An arginine projects from a helix of this bacterial ABM domain-containing protein, with glutamates nearby and a strand carrying more arginines alongside. This mixed surface is the site for an antibody Fv.

Target sequence: MTSALIARYHVVPGNAARVEDALRAMAERVKADEPACLIYNANVDPDNENLYCLYEVYTDEDAVAAHRETPHFKEFIESIIVPVLEKRERELYRQVIG

Starting Fv: VH: QVQLVQSGAEVKKPGASVKVSCKASGYNFTAFDINWMRQAPGQGLEWMGWINTLSGDTTYADKFQGRVTFTLDTSISTAYMELSRLRSDDTAVYYCARELKPWDGYLDYWGQGTLVTVSS VL: DVVMTQSPLSLPVTLGQPASISCRSSQSLRKPNRLIELHWYLQKPGQSPQLLIYLVKQRASGVPDRFSGSGSGTDFTLKISRVEAEDVGVYYCMQSSNEPYTFGQGTKLEIK

Folding the sequences together gives this model.
């Protein structure tokens, strides 16, 4: 079943440019290496430059789970982004209209 | 190359305290929380709680609330677990393990374990 | 607390034969907007536990494909398609959907 994932990255002030650069590189690798990831959009709150919202769509829940084992997840999310977040939130939905 | 290396075995008397260290290497220490578990001889695994390596926030399993304290020294990528007012039934191997917060909950790398023996 | 119940607790197996371990939770591990947080660990003799399967069915790095996980809700299964000597040890399921995180009692796999 097609799954939609919303993630919110609350970035420690002063780190937004670093996070955005890492997200750009991450998105390129997702597009190249994860054919089961149908959409990977990184967005920033227009009223909070330190709040990023990831909108991701996967072919199924297995693809969502496998995303975390990729080399690029470890390289960009684990090593660069997570250490400079105040918190990270994630919600998973079943896509019913797409 | 991810490693969690724990301090050596300890022998304690009832009523004493023990402090176990867990030194991380091969990854960004503040990207993962540290969980603590224990395993009594011949028994299963028991979760004791976790510490957020960035904020220092802690959660303790109710059974240990009031007797256990988790602390950090981020300058040396080390987490600590201190258990006070030791009893003979606290004899166990104590483990640290890392977890990528906030929500997937699996413990991908574990320390080698620290045997704590409490005997009168 | 969520109680995790494993079956069997002792599992003698002939080399090369399949093995299956059941893990049942006292309540559903399905949480709104989250993946099911049911994981399997192997503790080989004299070693610390090592992650084997996470999120029900995902193999950890370096884990052979003869290991597979399945299940939903309250019922979960770990399967080994062909048991090898290196598979000896105690298998634990663990849930992290609810605090406290809780483990099953363990299943000791032995070669008979």
């Amino acid at each position: 079943m097609t799954s939609a994932l919303i993630a919110r990255y609350h970035v420690v002030p002063g780190n937004a440019a670093r996070v955005e650069d890492a997200l750009r590189a991450m998105a390129e690798r997702v597009k190249a290496d994860e054919p089961a990831c149908l959409i990977y959009n990184a967005n920033v709150d227009p009223d909070n430059e330190n709040l990023y919202c990831l909108y991701e769509v996967y072919t199924d829940e297995d693809a969502v789970a496998a995303h975390r084992e990729t080399p690029h997840f470890k390289e960009f999310i684990e090593s660069i982004i997570v250490p400079v977040l105040e918190k990270r939130e994630r919600e998973l939905y079943r896509q019913v209209i797409g | 190359q991810v490693q969690l290396v724990q301090s050596g075995a300890e022998v304690k008397k009832p009523g004493a305290s023990v402090k176990v260290s867990c030194k991380a290497s091969g990854y960004n220490f503040t990207a993962f929380d540290i969980n603590w578990m224990r395993q009594a001889p011949g028994q299963g695994l028991e979760w004791m709680g976790w510490i957020n390596t960035l904020s220092g926030d802690t959660t303790y399993a109710d059974k240990f609330q009031g007797r256990v304290t988790f602390t950090l020294d981020t300058s040396i990528s080390t987490a600590y677990m201190e258990l006070s007012r030791l009893r003979s039934d606290d004899t166990a191997v104590y483990y640290c393990a890392r977890e990528l917060k906030p929500w997937d909950g699996y413990l991908d790398y574990w320390g080698q374990g620290t045997l704590v023996t409490v005997s009168s | 607390d969520v109680v995790m119940t494993q079956s069997p607790l002792s599992l003698p197996v002939t080399l090369g034969q399949p093995a299956s371990i059941s893990c049942r939770s006292s309540q559903s591990l399905r949480k709104p907007n989250r993946l099911i947080e049911l994981h399997w660990y192997l503790q080989k003799p004299g070693q610390s536990p090592q992650l084997l399967i996470y999120l029900v069915k995902q193999r950890a790095s370096g884990v052979p494909d003869r290991f597979s996980g399945s299940g939903s809700g309250t019922d979960f299964t770990l399967k080994i398609s062909r048991v090898e000597a290196e598979d000896v040890g105690v298998y634990y399921c663990m849930q992290s959907s609810n605090e406290p995180y809780t483990f099953g009692q363990g299943t000791k796999l032995e070669i008979k």

All structures and binding outcomes here are a computer model's predictions, not measurements. H: and L: mark the antibody's heavy and light chains, each numbered sequentially, and target residues have no prefix. Each trial is compared with the baseline, the best design so far.

The first trial pairs H:N28->R with L:N33->G and ranks lower. In the baseline, H:N28 rests on P83, while L:N33 lies along E91, L92 and Y93 and hydrogen-bonds to the L92 backbone. The model cannot place the variant reliably, and neither change can be blamed alone.

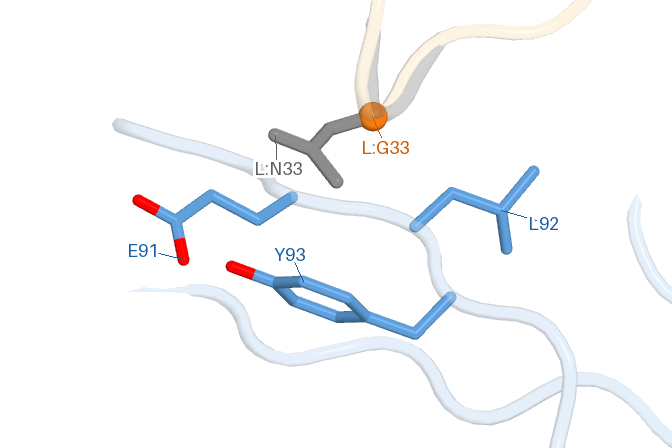
L:N33->G beside E91, L92 and Y93, with the old side chain gray, the new residue orange and the target blue. Throughout, dashed lines are the polar contacts of just the one model drawn; the description keeps to bonds found in a majority of the models.

H:W103->K is predicted to diminish binding. This CDR-H3 tryptophan covers the strand at R88, E89 and R90. The variant's pose is uncertain, but replacing a broad ring with a positive charge near arginines plausibly trades packing for repulsion.

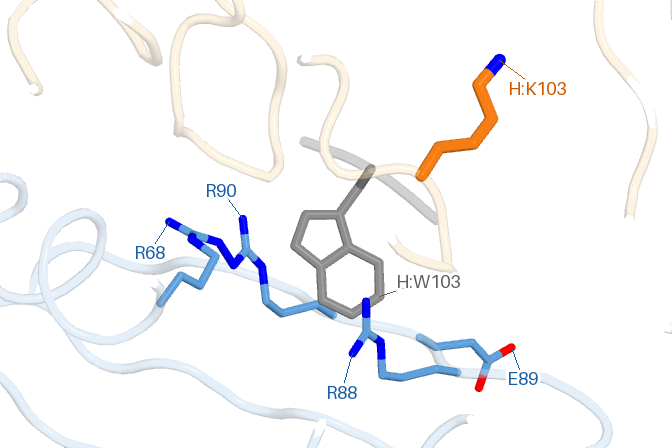
H:W103->K laid onto the baseline pose, near R68, R88, E89 and R90.

The calculation disfavors L:R30->E. The arginine, in CDR-L1, forms a salt bridge with E61, which a glutamate would be expected to repel. No dependable pose emerges to check this, and the starting design remains the baseline.

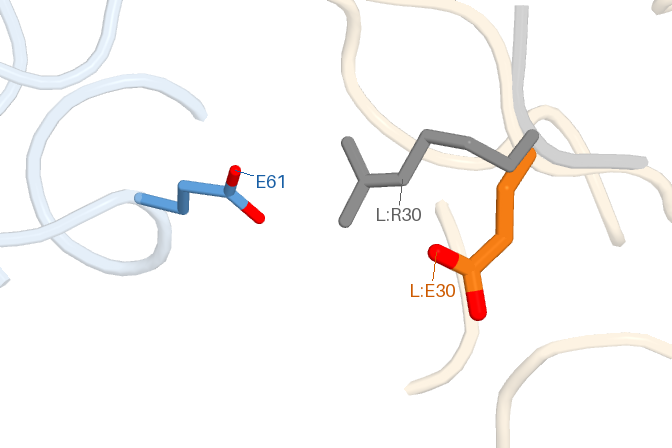
L:R30->E laid onto the baseline pose, beside E61.

L:Y54->D ranks far higher and becomes the baseline. The framework tyrosine hydrogen-bonds to E69, whereas aspartate puts a like charge beside it, so the local contacts do not explain the gain. The benefit may come from adjustments elsewhere: H:Y106 now lies against R68 and hydrogen-bonds to it, and L:Q58 bonds to the D62 backbone.

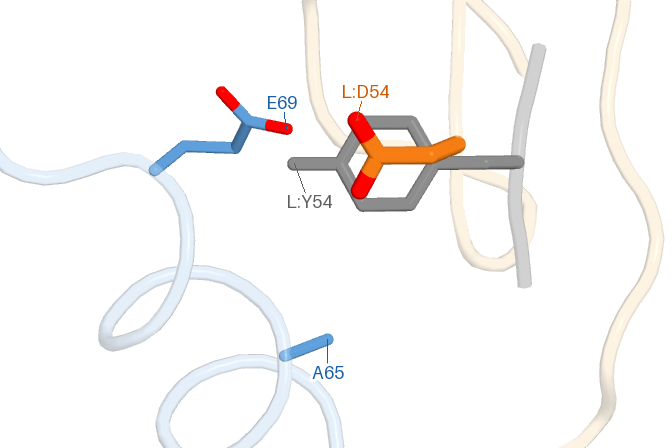
L:Y54->D next to A65 and E69.

With L:L35->F, the design is far less likely to bind, by the model. The CDR-L1 leucine sits between the helix at E61, V64 and A65 and the strand at L92. Phenylalanine leaves the helix to touch L5, R90 and L92. Although new salt bridges form, L:R30 loses E61 and L:N33 loses its hydrogen bonds to L92, suggesting that the ring displaces the loop in this setting.

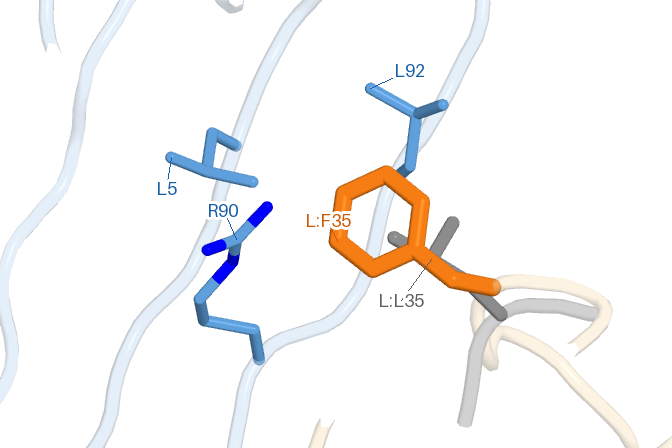
L:L35->F near L5, R90 and L92, with the old binder laid onto the new pose.

H:D104->T is strongly disfavored by the calculation. The CDR-H3 aspartate forms salt bridges with R68 and R90, while neutral threonine only grazes R68. A negative charge seems important where these helix and strand arginines meet.

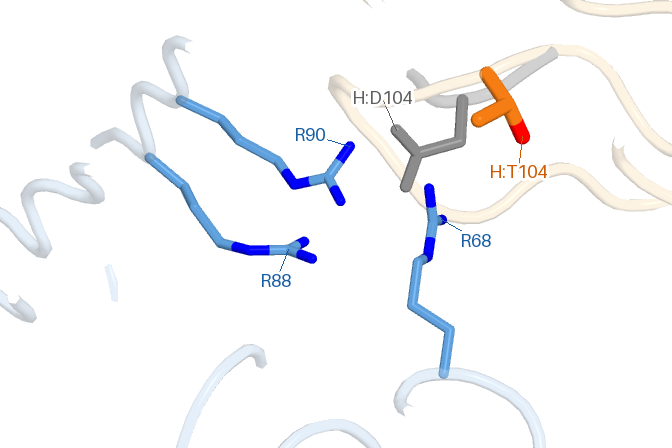
H:D104->T among R68, R88 and R90.

H:P102->W is predicted to boost binding and is carried forward. Proline touches only R88. Tryptophan spreads across V82, L85, E86, K87 and R88, with backbone hydrogen bonds to R88 and R90, and its neighbor H:W103 gains Y9 and R68. The large ring probably helps by covering both nonpolar side chains and the carbon-rich stems of charged ones.

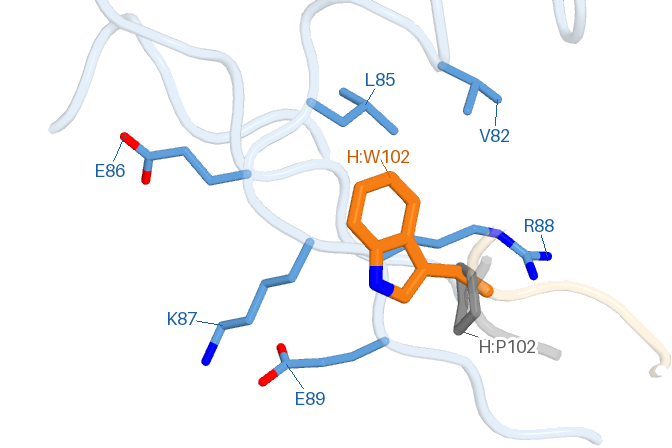
H:P102->W against V82 and the stretch from L85 to E89.

Next, H:L100->D ranks far lower. The CDR-H3 leucine nestles against F73, E78 and V82. Aspartate finds salt bridges with R68 and R88, but it sits close to the negative E78, and H:W102 loses L85, E86 and K87. The new ion pairs apparently cannot make up for the repulsion and lost packing.

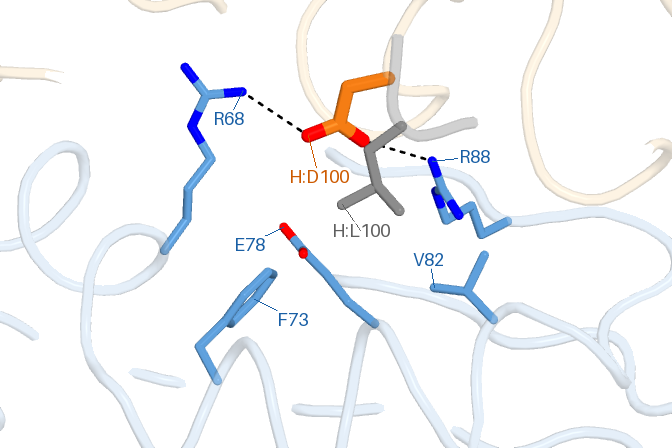
H:L100->D amid R68, F73, E78, V82 and R88.

L:L35->M makes binding less likely, by the model. Methionine keeps E61 and L92 but gives up V64 and A65, and CDR-H3 loses backbone hydrogen bonds to R90. The more flexible side chain may fit the helix less snugly.

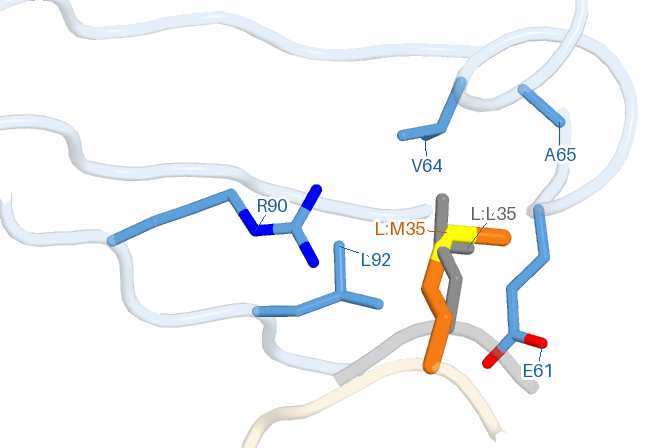
L:L35->M beside E61, V64, A65, R90 and L92.

Predicted binding diminishes with H:W102->A. Alanine retains the backbone hydrogen bond to R88 but none of the packing from V82 to R88. This supports the idea that the ring itself matters, beyond any benefit of removing proline.

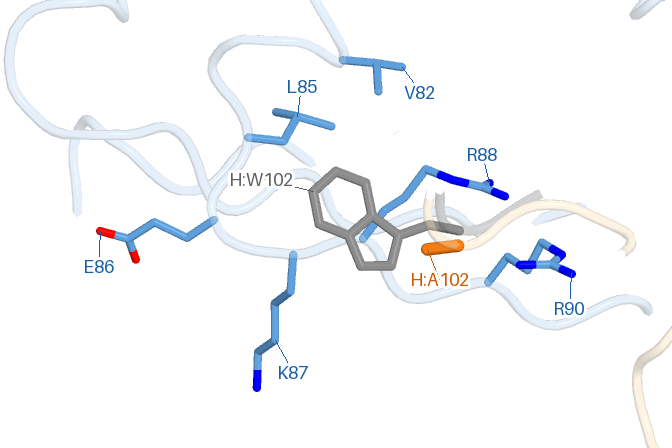
H:W102->A facing V82, L85, E86, K87, R88 and R90.

Together, L:L35->F and L:D54->Y are favored by the calculation, and both enter the baseline. Phenylalanine now spans E61, V64, R90 and L92, while L:N33 keeps its hydrogen bonds to L92. The restored tyrosine hydrogen-bonds to E69, removing the like-charge pairing.

Earlier comparisons went against each of these residues, so context evidently matters. The ring may fit differently with tyrosine at L:54, but H:W102 has also arrived since those trials, and their influences cannot be separated.

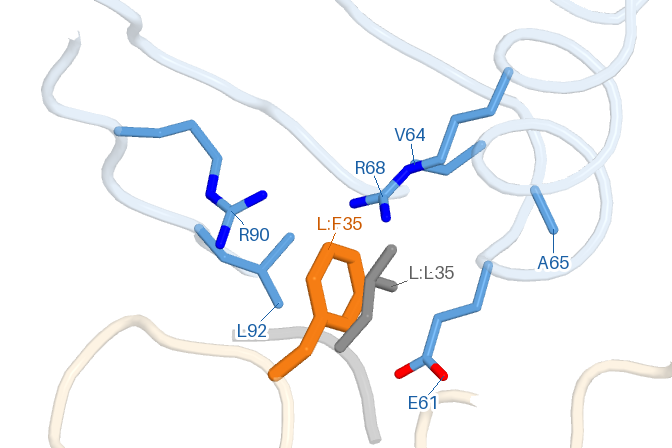
L:L35->F among E61, V64, A65, R68, R90 and L92.

L:F35->K ranks lower. Lysine holds on to L92 alone, and the salt bridge between H:D104 and R90 disappears. A slender, positive side chain probably suits this partly nonpolar spot beside R90 less well than the ring does.

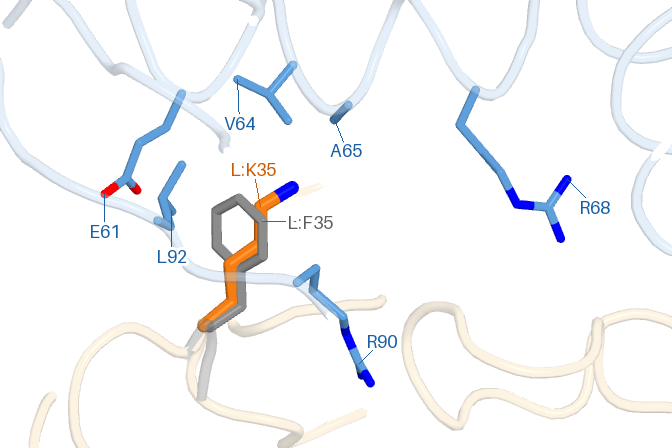
L:F35->K near E61, V64, A65, R68, R90 and L92.

L:S61->T leaves predicted binding about the same. The CDR-L2 serine scarcely reaches E69, and threonine hydrogen-bonds to it. Such a bond may do little more than replace one with water, and the baseline keeps serine.

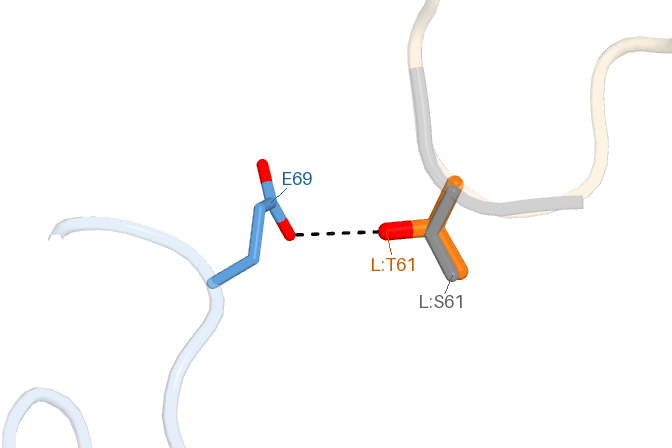
L:S61->T beside E69.

Combining H:W102->G with L:N33->G is predicted to diminish binding sharply. The glycines preserve backbone hydrogen bonds to R88 and L92, respectively, but the side-chain contacts along the loop and strand vanish. H:D104 also loses its salt bridge to R68. Lost packing and looser loops could both contribute, though each change's share is unknown.

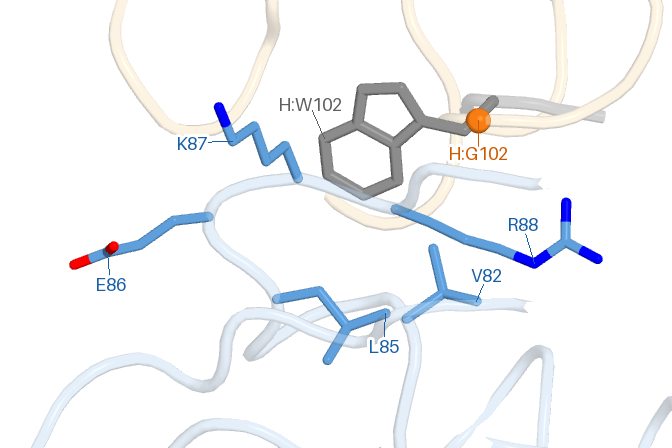
H:W102->G opposite V82, L85, E86, K87 and R88.

The calculation strongly disfavors H:F32->V with L:L55->N. In CDR-H1, phenylalanine leans on E78, which valine hardly reaches. In CDR-L2, leucine brushes R68, and asparagine makes no lasting contact. Salt bridges also rearrange, with H:D104 losing R68 while others form. Thinner packing is a plausible cause, but it cannot be assigned to either change alone.

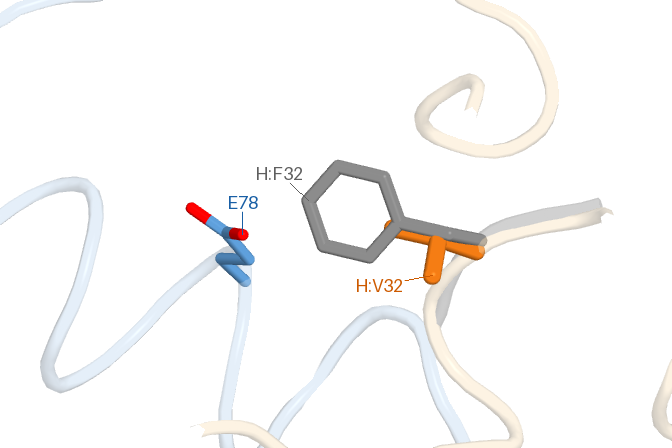
H:F32->V next to E78.

H:N28->I with H:T30->M ranks about level with the baseline and is not kept. Isoleucine stays on P83 and exchanges a hydrogen bond to the S79 backbone for packing against that residue. Methionine, like threonine, only skims P83. This edge of CDR-H1 appears to tolerate the pair.

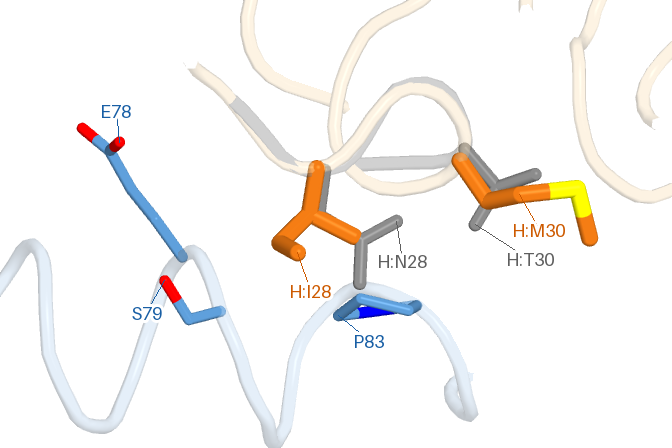
H:N28->I and H:T30->M near E78, S79 and P83.

The best design overall is the baseline set by L:L35->F with L:D54->Y, and it ranks far higher than the start. Because L:54 has returned to tyrosine, its only net changes are H:P102->W and L:L35->F. Its interface is predicted with confidence.

Final Fv: VH: QVQLVQSGAEVKKPGASVKVSCKASGYNFTAFDINWMRQAPGQGLEWMGWINTLSGDTTYADKFQGRVTFTLDTSISTAYMELSRLRSDDTAVYYCARELKWWDGYLDYWGQGTLVTVSS VL: DVVMTQSPLSLPVTLGQPASISCRSSQSLRKPNRFIELHWYLQKPGQSPQLLIYLVKQRASGVPDRFSGSGSGTDFTLKISRVEAEDVGVYYCMQSSNEPYTFGQGTKLEIK

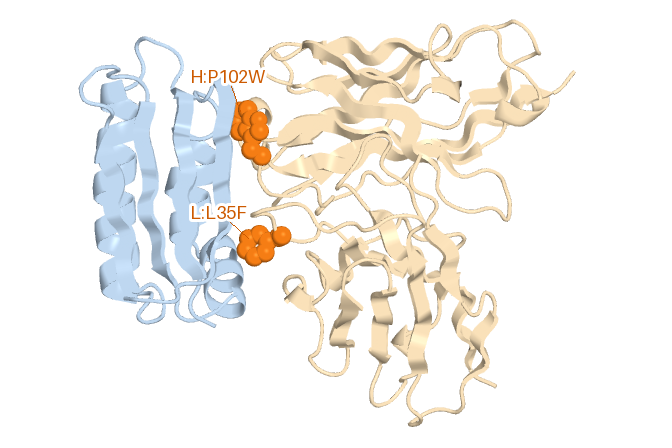
The final complex, with the target pale blue, the binder pale orange and the changed side chains, H:W102 and L:F35, as orange spheres.

Against this target, the predictions favor a CDR-H3 that combines broad packing with a well-placed negative charge. That means a nonpolar leucine at H:100 against F73 and V82, tryptophan at H:102 along the loop and strand, tryptophan at H:103 against R68, F73, I77, V82 and R88, and aspartate at H:104 between R68 and R90.

In the light chain, they favor a hydrophobic side chain at L:35 that reaches both V64 and L92. Phenylalanine serves in the company of L:Y54 and H:W102, but fares poorly with L:D54 and H:P102. L:N33 on the L92 backbone and H:F32 on E78 look worth keeping, although the evidence comes only from paired changes.

The predictions argue against shrinking H:W102, putting aspartate at H:100 or lysine at H:103 or L:35, removing the charge of H:D104, and reversing that of L:R30. An added salt bridge or hydrogen bond is not enough to raise a design's rank, especially when it comes at the expense of packing.